# Designing a minibinder for phage antitermination protein Q

The target is phage antitermination protein Q from Psychromonas.

Target sequence: MSLNSNTCWLLSQWSIWARVGRAVPNGYGESPMFKEVAAKITKPNIMITDDEAMQIDAILAKLNVRDAEMAKAVVTYHFSNGNASHVARVLSYDAKKKINRKRADVLVKAGTAWVDACLFMNEVA

Starting binder: SEAERLAAIKKVRREIKRLKELISTLKEMEKEAPDHAKAIRGIRLEIEAALKKLQARIKSLLNQ

Predicted starting complex, target first:
Amino acid sequence: MSLNSNTCWLLSQWSIWARVGRAVPNGYGESPMFKEVAAKITKPNIMITDDEAMQIDAILAKLNVRDAEMAKAVVTYHFSNGNASHVARVLSYDAKKKINRKRADVLVKAGTAWVDACLFMNEVA
Amino acid sequence: SEAERLAAIKKVRREIKRLKELISTLKEMEKEAPDHAKAIRGIRLEIEAALKKLQARIKSLLNQ
Repeated sequence: MSLNSNTCWLLSQWSIWARVGRAVPNGYGESPMFKEVAAKITKPNIMITDDEAMQIDAILAKLNVRDAEMAKAVVTYHFSNGNASHVARVLSYDAKKKINRKRADVLVKAGTAWVDACLFMNEVA
Repeated sequence: SEAERLAAIKKVRREIKRLKELISTLKEMEKEAPDHAKAIRGIRLEIEAALKKLQARIKSLLNQ
């Protein structure tokens, strides 16, 4: 059964925010060199607010404390635009053991389900 | 109001369906990644508790 597609979309949005738009102080974002690099990314369509992105960021930080490998799987997956084979390679390197793509897929799904559950619990609180 | 009650019933039914699917997914992941089962079980148990609360809520709404 597929996970909540909105949660996957929010994680993808968070990953864009984390790379180009997250909490960069105005002074850092005002340099000509930094501004030019951001413009070449073609201002990705970040549709979530900073507050929404920070909520996802906090949930991922909690996951990282609970199970760092699952957190890394989710983060790597979205930073690589959905490349599970890359996730498998990163996890294999960190664990110093082979983790194949099927296992990486499971960890991404499990971590995404964790994030989905946390978002749900926050909504009902 | 009756309209608010009916909207709440519809919303809670959708949430119950979503949580049942999430629980099923988490159980599958516990089997496929047993070395991560502790973290997965932790959140699954929280979701199961939330499901029980929603099932009680739907009963209450239907009895009003």

All structures and binding changes here are computed rather than measured, and reflect how a predictive model judges each variant's interface.

## The binder's helices and their connecting loop

The first variant, L19V+L26W, sends computed binding sharply down. In the starting design, both leucines project from the binder's first helix, L19 onto target F120 and L26 onto target A113. The variant cannot be placed reliably on the target. Tryptophan may be too bulky for the space above A113, although its effect cannot be separated from that of the valine.

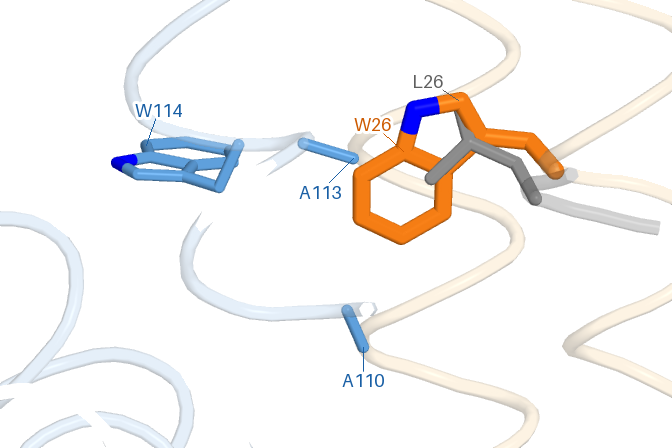
L26W near target A110, A113 and W114, with the old side chain gray, the new one orange and target residues blue. In every panel, a dashed line is a polar contact in that particular model; the discussion ignores those that don't recur across predictions.

H36N+I47P is predicted to destabilize the complex severely. H36, in the binder's loop, hydrogen-bonds to target D67 and E69, while I47, in the second helix, rests against target A117 and M121. No dependable arrangement emerges for the variant. Proline is a plausible cause, since it lacks the backbone hydrogen that a helix needs.

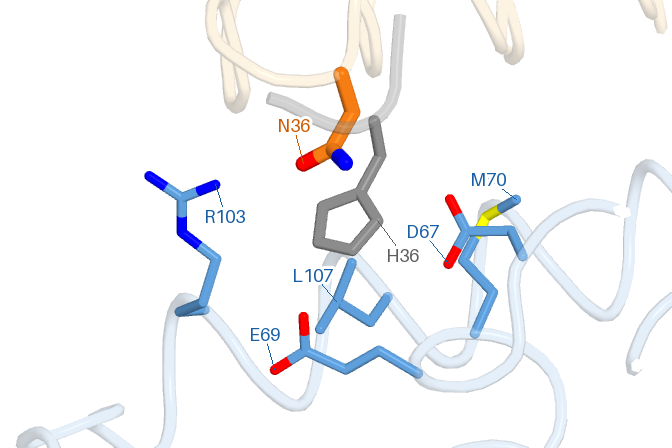
H36N overlaid on the earlier pose, with target D67, E69, M70, R103 and L107.

With A33Q, the modelled interface deteriorates badly. This loop alanine only grazes target R103 and V106, yet glutamine leaves the binder's position uncertain. The loop may need a small residue here, but such light contacts do not explain the loss.

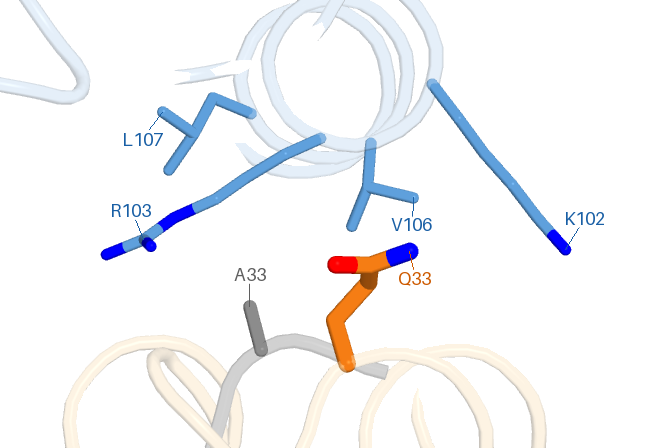
A33Q beside target K102, R103, V106 and L107.

T25I+A50M makes the modelled interaction weaker. On the first helix, T25 has no consistent partner, whereas isoleucine reaches target M1, S2 and L3. On the second, position 50 touches target M121 as either alanine or methionine. The pair thus adds contact without a net benefit, and either substitution could be responsible.

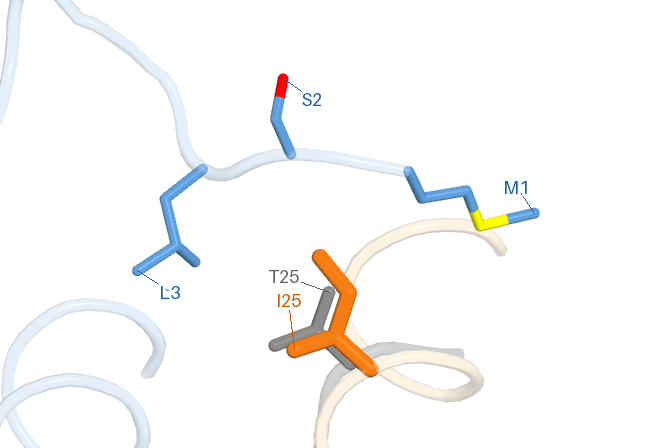
T25I with target M1, S2 and L3.

A39R brings a steep fall in computed binding. Near the beginning of the second helix, A39 sits against target D67. Arginine might seem a natural partner for that acid, but the variant has no well-defined placement, suggesting too little room for a long side chain. The starting design remains the current lead.

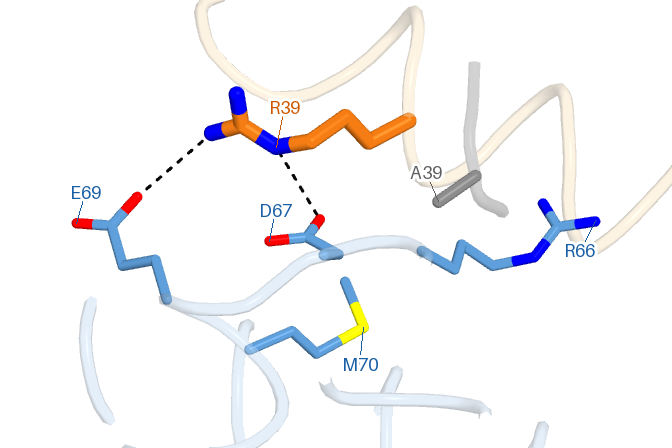
A39R among target R66, D67, E69 and M70.

With H36N alone, the modelled interface improves greatly, and this variant becomes the current lead. Asparagine keeps the loop's hydrogen bonds to target D67 and E69, also bonds to R103, and trades packing on E69 and L107 for packing on M70. Its compact amide both donates and accepts hydrogen bonds, which probably suits a site that mixes acidic and basic groups. Elsewhere, binder T25 now meets target M1, and binder A39 meets target R66. The result points to proline as the liability in H36N+I47P.

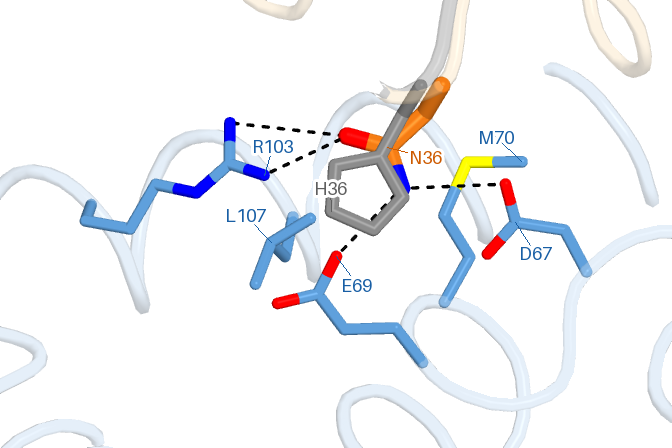
H36N surrounded by target D67, E69, M70, R103 and L107.

## Charged and polar positions on the first helix and loop

R18K, made in the new current lead, renders the modelled interaction much weaker. The first-helix arginine lies against target F120 and forms salt bridges with D116 and E123. Lysine retains F120 and D116 but loses E123, and binder T25 parts from target M1. Since the charge is unchanged, arginine's longer reach and broad guanidinium group appear to matter.

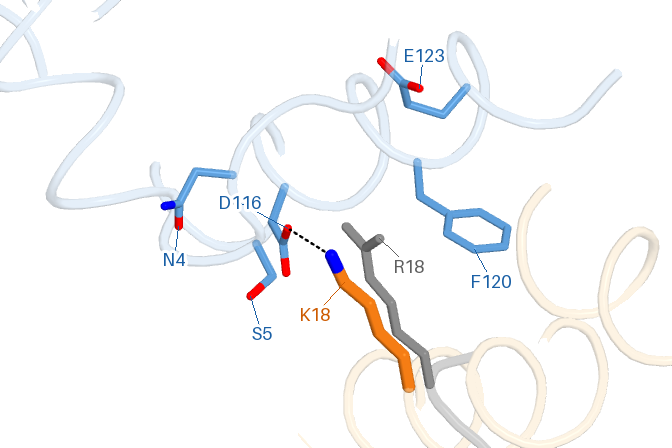
R18K with target D116, F120 and E123, and nearby N4 and S5.

R18L+M29Y is predicted to be strongly destabilizing. Leucine cannot form the salt bridges of R18, and tyrosine puts a rigid ring where the flexible M29 fits against target M1, K109 and A110. Either change to the first helix could explain why no reliable bound structure results.

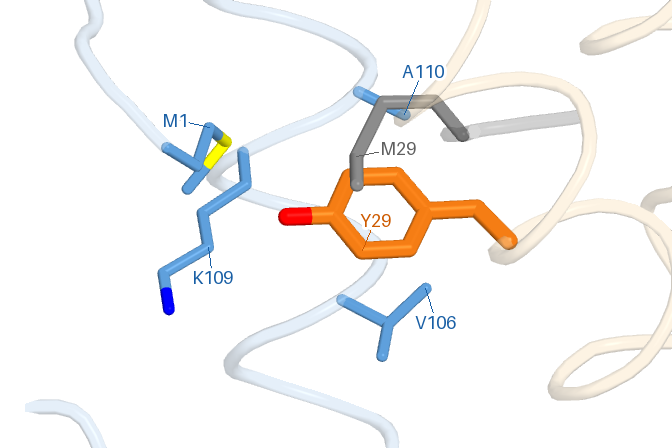
M29Y near target M1, V106, K109 and A110.

For E15R+A33E, computed binding drops heavily. One substitution reverses the charge of a first-helix residue touching target F120, and the other lengthens the loop residue near target R103 and V106. The new contacts are too uncertain to read. Together with A33Q, the result is compatible with a preference for alanine at 33, though the charge reversal may contribute.

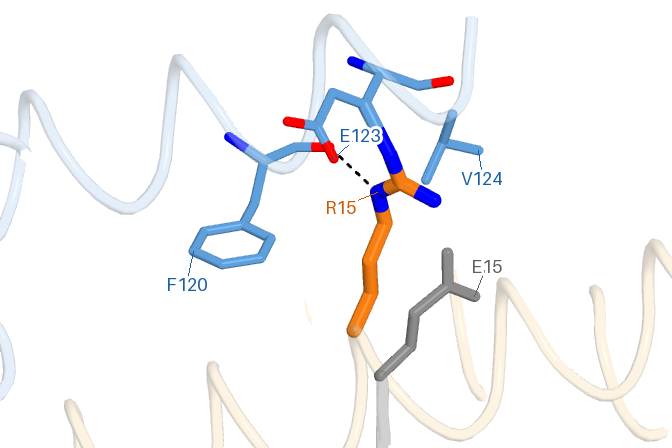
E15R beside target F120, E123 and V124.

N36F causes a major deterioration of the modelled interface. Phenylalanine cannot reproduce the side-chain hydrogen bonds to target D67, E69 and R103, and the binder no longer settles into a clear position. A large nonpolar ring seems poorly matched to this charged patch.

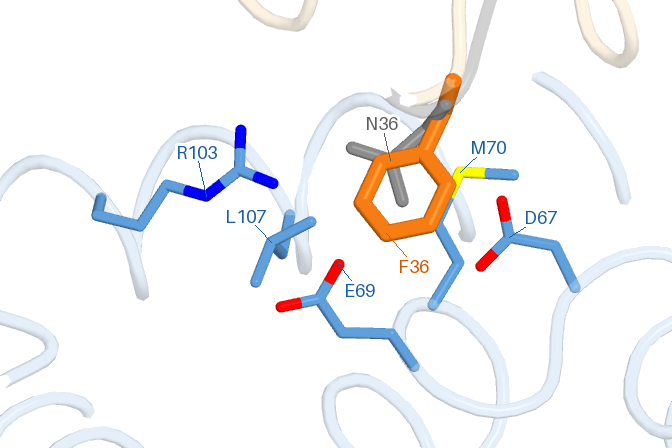
N36F overlaid on the earlier pose, with target D67, E69, M70, R103 and L107.

E28I+E32D leaves computed binding essentially unchanged and is not carried forward. Toward the end of the first helix, E28 leans on target M1, which isoleucine only brushes. E32 lightly touches target R103 and V106, and the shorter aspartate skims V106 alone. Both positions appear peripheral.

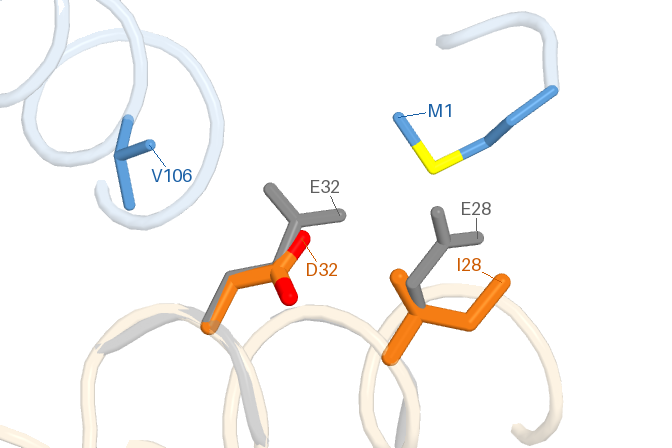
E28I+E32D with target M1 and V106.

## Around target W114 and A117, and the adjoining polar patch

L22I+E28Q is predicted to stabilize the complex and joins H36N in the current lead. In the middle of the first helix, L22 contacts target D116 and A117, while isoleucine contacts A117 and F120. An aromatic ring is plausibly a better neighbor for a hydrocarbon than an acid is. Q28 has no regular partner in place of target M1, and binder R18 loses its bridge to target E123, so that bridge is evidently dispensable in this setting. Neither substitution can take sole credit.

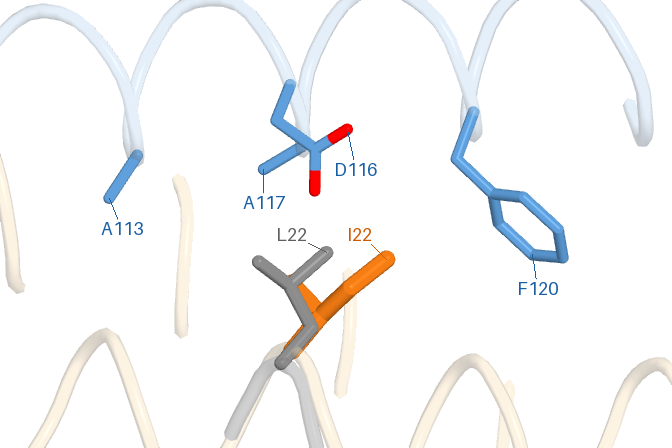
L22I against target A113, D116, A117 and F120.

With A50M on its own, the modelled interaction gets far weaker. Methionine still touches target M121, but the binder shifts. Binder L19 and I22 leave target F120, the former for A117 and the latter for A113 and D116, while N36 loses its hydrogen bond to target D67. The larger side chain seems to push the binder out of alignment, and may also have burdened T25I+A50M.

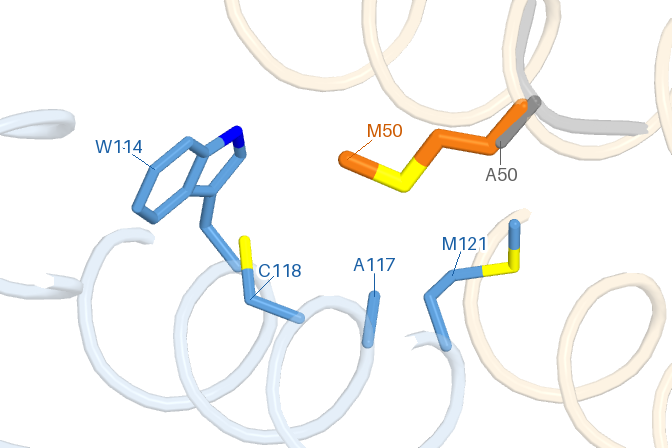
A50M with target W114, A117, C118 and M121, the old binder overlaid on the new pose.

L26M+A39E lowers computed binding drastically. In the current lead, L26 covers target A113, and A39 nestles against target R66 and D67 while its backbone hydrogen-bonds to W114. The variant yields no trustworthy geometry. Glutamate could crowd this close approach, as suspected for arginine, and be repelled by D67, but the methionine may share the blame.

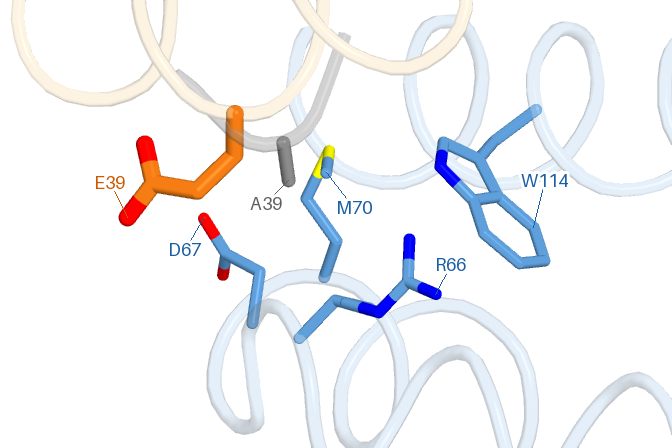
A39E overlaid on the earlier pose, with target R66, D67, M70 and W114.

N36D is predicted to destabilize the complex markedly. Aspartate forms a salt bridge with target R103 and touches V106, but gives up the hydrogen bonds to D67 and E69. The binder moves, separating its I22 from target F120 and its A39 from target R66 and W114, and new packing along the first helix does not compensate. Aspartate resembles asparagine in size, so its negative charge and inability to donate side-chain hydrogen bonds are the likely problems.

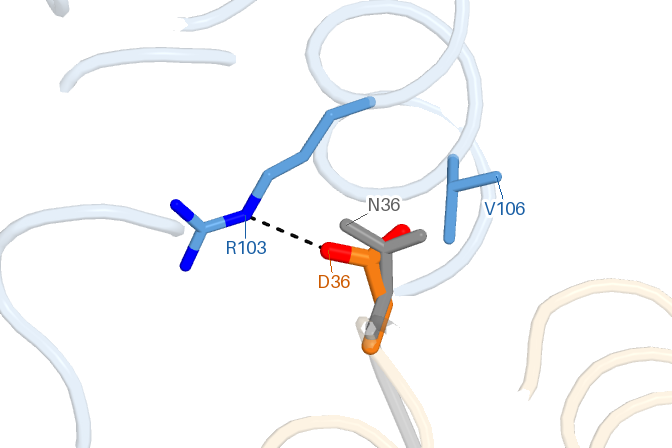
N36D with target R103 and V106, the old binder overlaid on the new pose.

## The nonpolar surface from target A117 to V124

With E15N, the modelled interface deteriorates. Glutamate extends from the first helix along target F120 and V124, whereas asparagine reaches only F120. Binder I43 gains contact with target C118 without offsetting the loss. The length of glutamate may be useful for packing, though its charge could also matter.

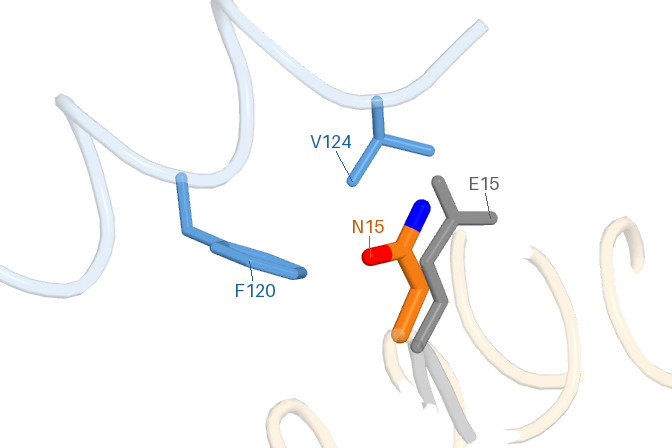
E15N next to target F120 and V124.

I43V holds computed binding about level, and the current lead keeps isoleucine. Both side chains contact target W114 and A117 from the second helix. Their similar branched, nonpolar shapes probably make the missing carbon unimportant.

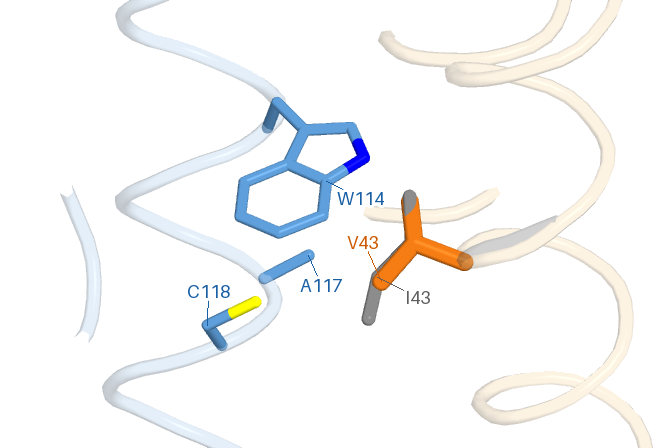
I43V facing target W114, A117 and C118.

L19A makes the modelled interaction stronger and is retained. Alanine on the first helix still touches target F120, while on the second, I47 now reaches F120 and E46 meets target M121. Removing bulk may let the neighboring helix settle more closely on the target.

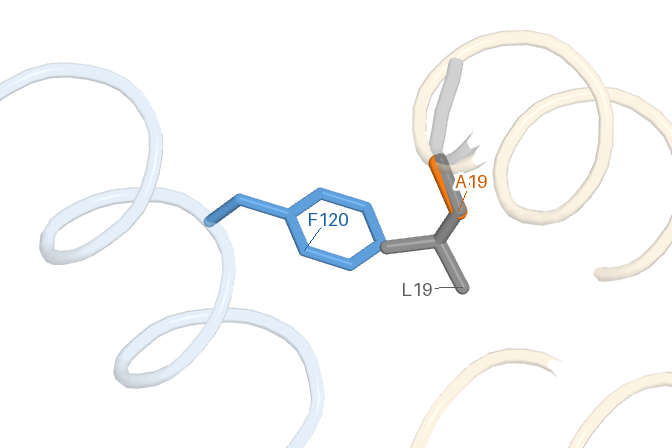
L19A beside target F120.

## The interface as a whole

The best design is L19A+L22I+E28Q+H36N. Its computed binding is far above that of the starting design, and its interface is predicted with confidence.

Final binder: SEAERLAAIKKVRREIKRAKEIISTLKQMEKEAPDNAKAIRGIRLEIEAALKKLQARIKSLLNQ

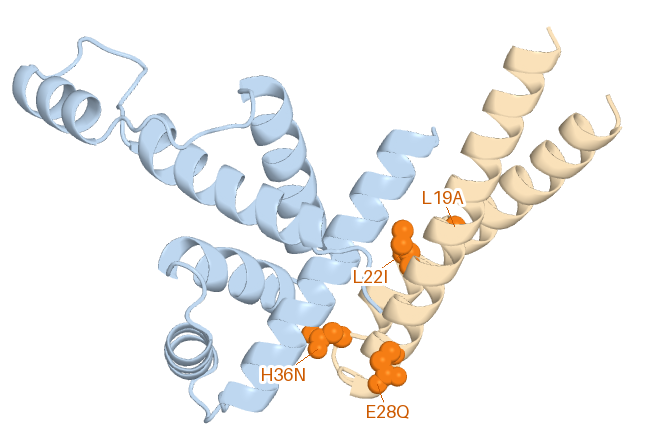
The final complex, with the target pale blue, the binder pale orange and the side chains that differ from the start as orange spheres.

The predictions favor a binder that lays modestly sized nonpolar side chains along the target helix bearing A113, W114, A117, F120 and M121. Binder I22, L26, I43 and I47 supply this surface, with M29 extending it toward target K109 and A110. Valine serves about equally well at 43, and alanine is preferred to the larger residues compared with it at 19, 33, 39 and 50.

Around this surface, the favored polar residues are specific. Binder position 36 calls for asparagine, a neutral donor and acceptor that links target D67, E69 and R103. Arginine is preferred at 18, beside target D116 and F120, and glutamate at 15, near target V124. Positions 28 and 32 appear more forgiving.

The predictions argue against proline within the second helix, an acid or a nonpolar ring at 36, and added bulk at the alanine positions. Aromatic residues at 26 and 29 are also suspect, although they appear only in combination with other substitutions.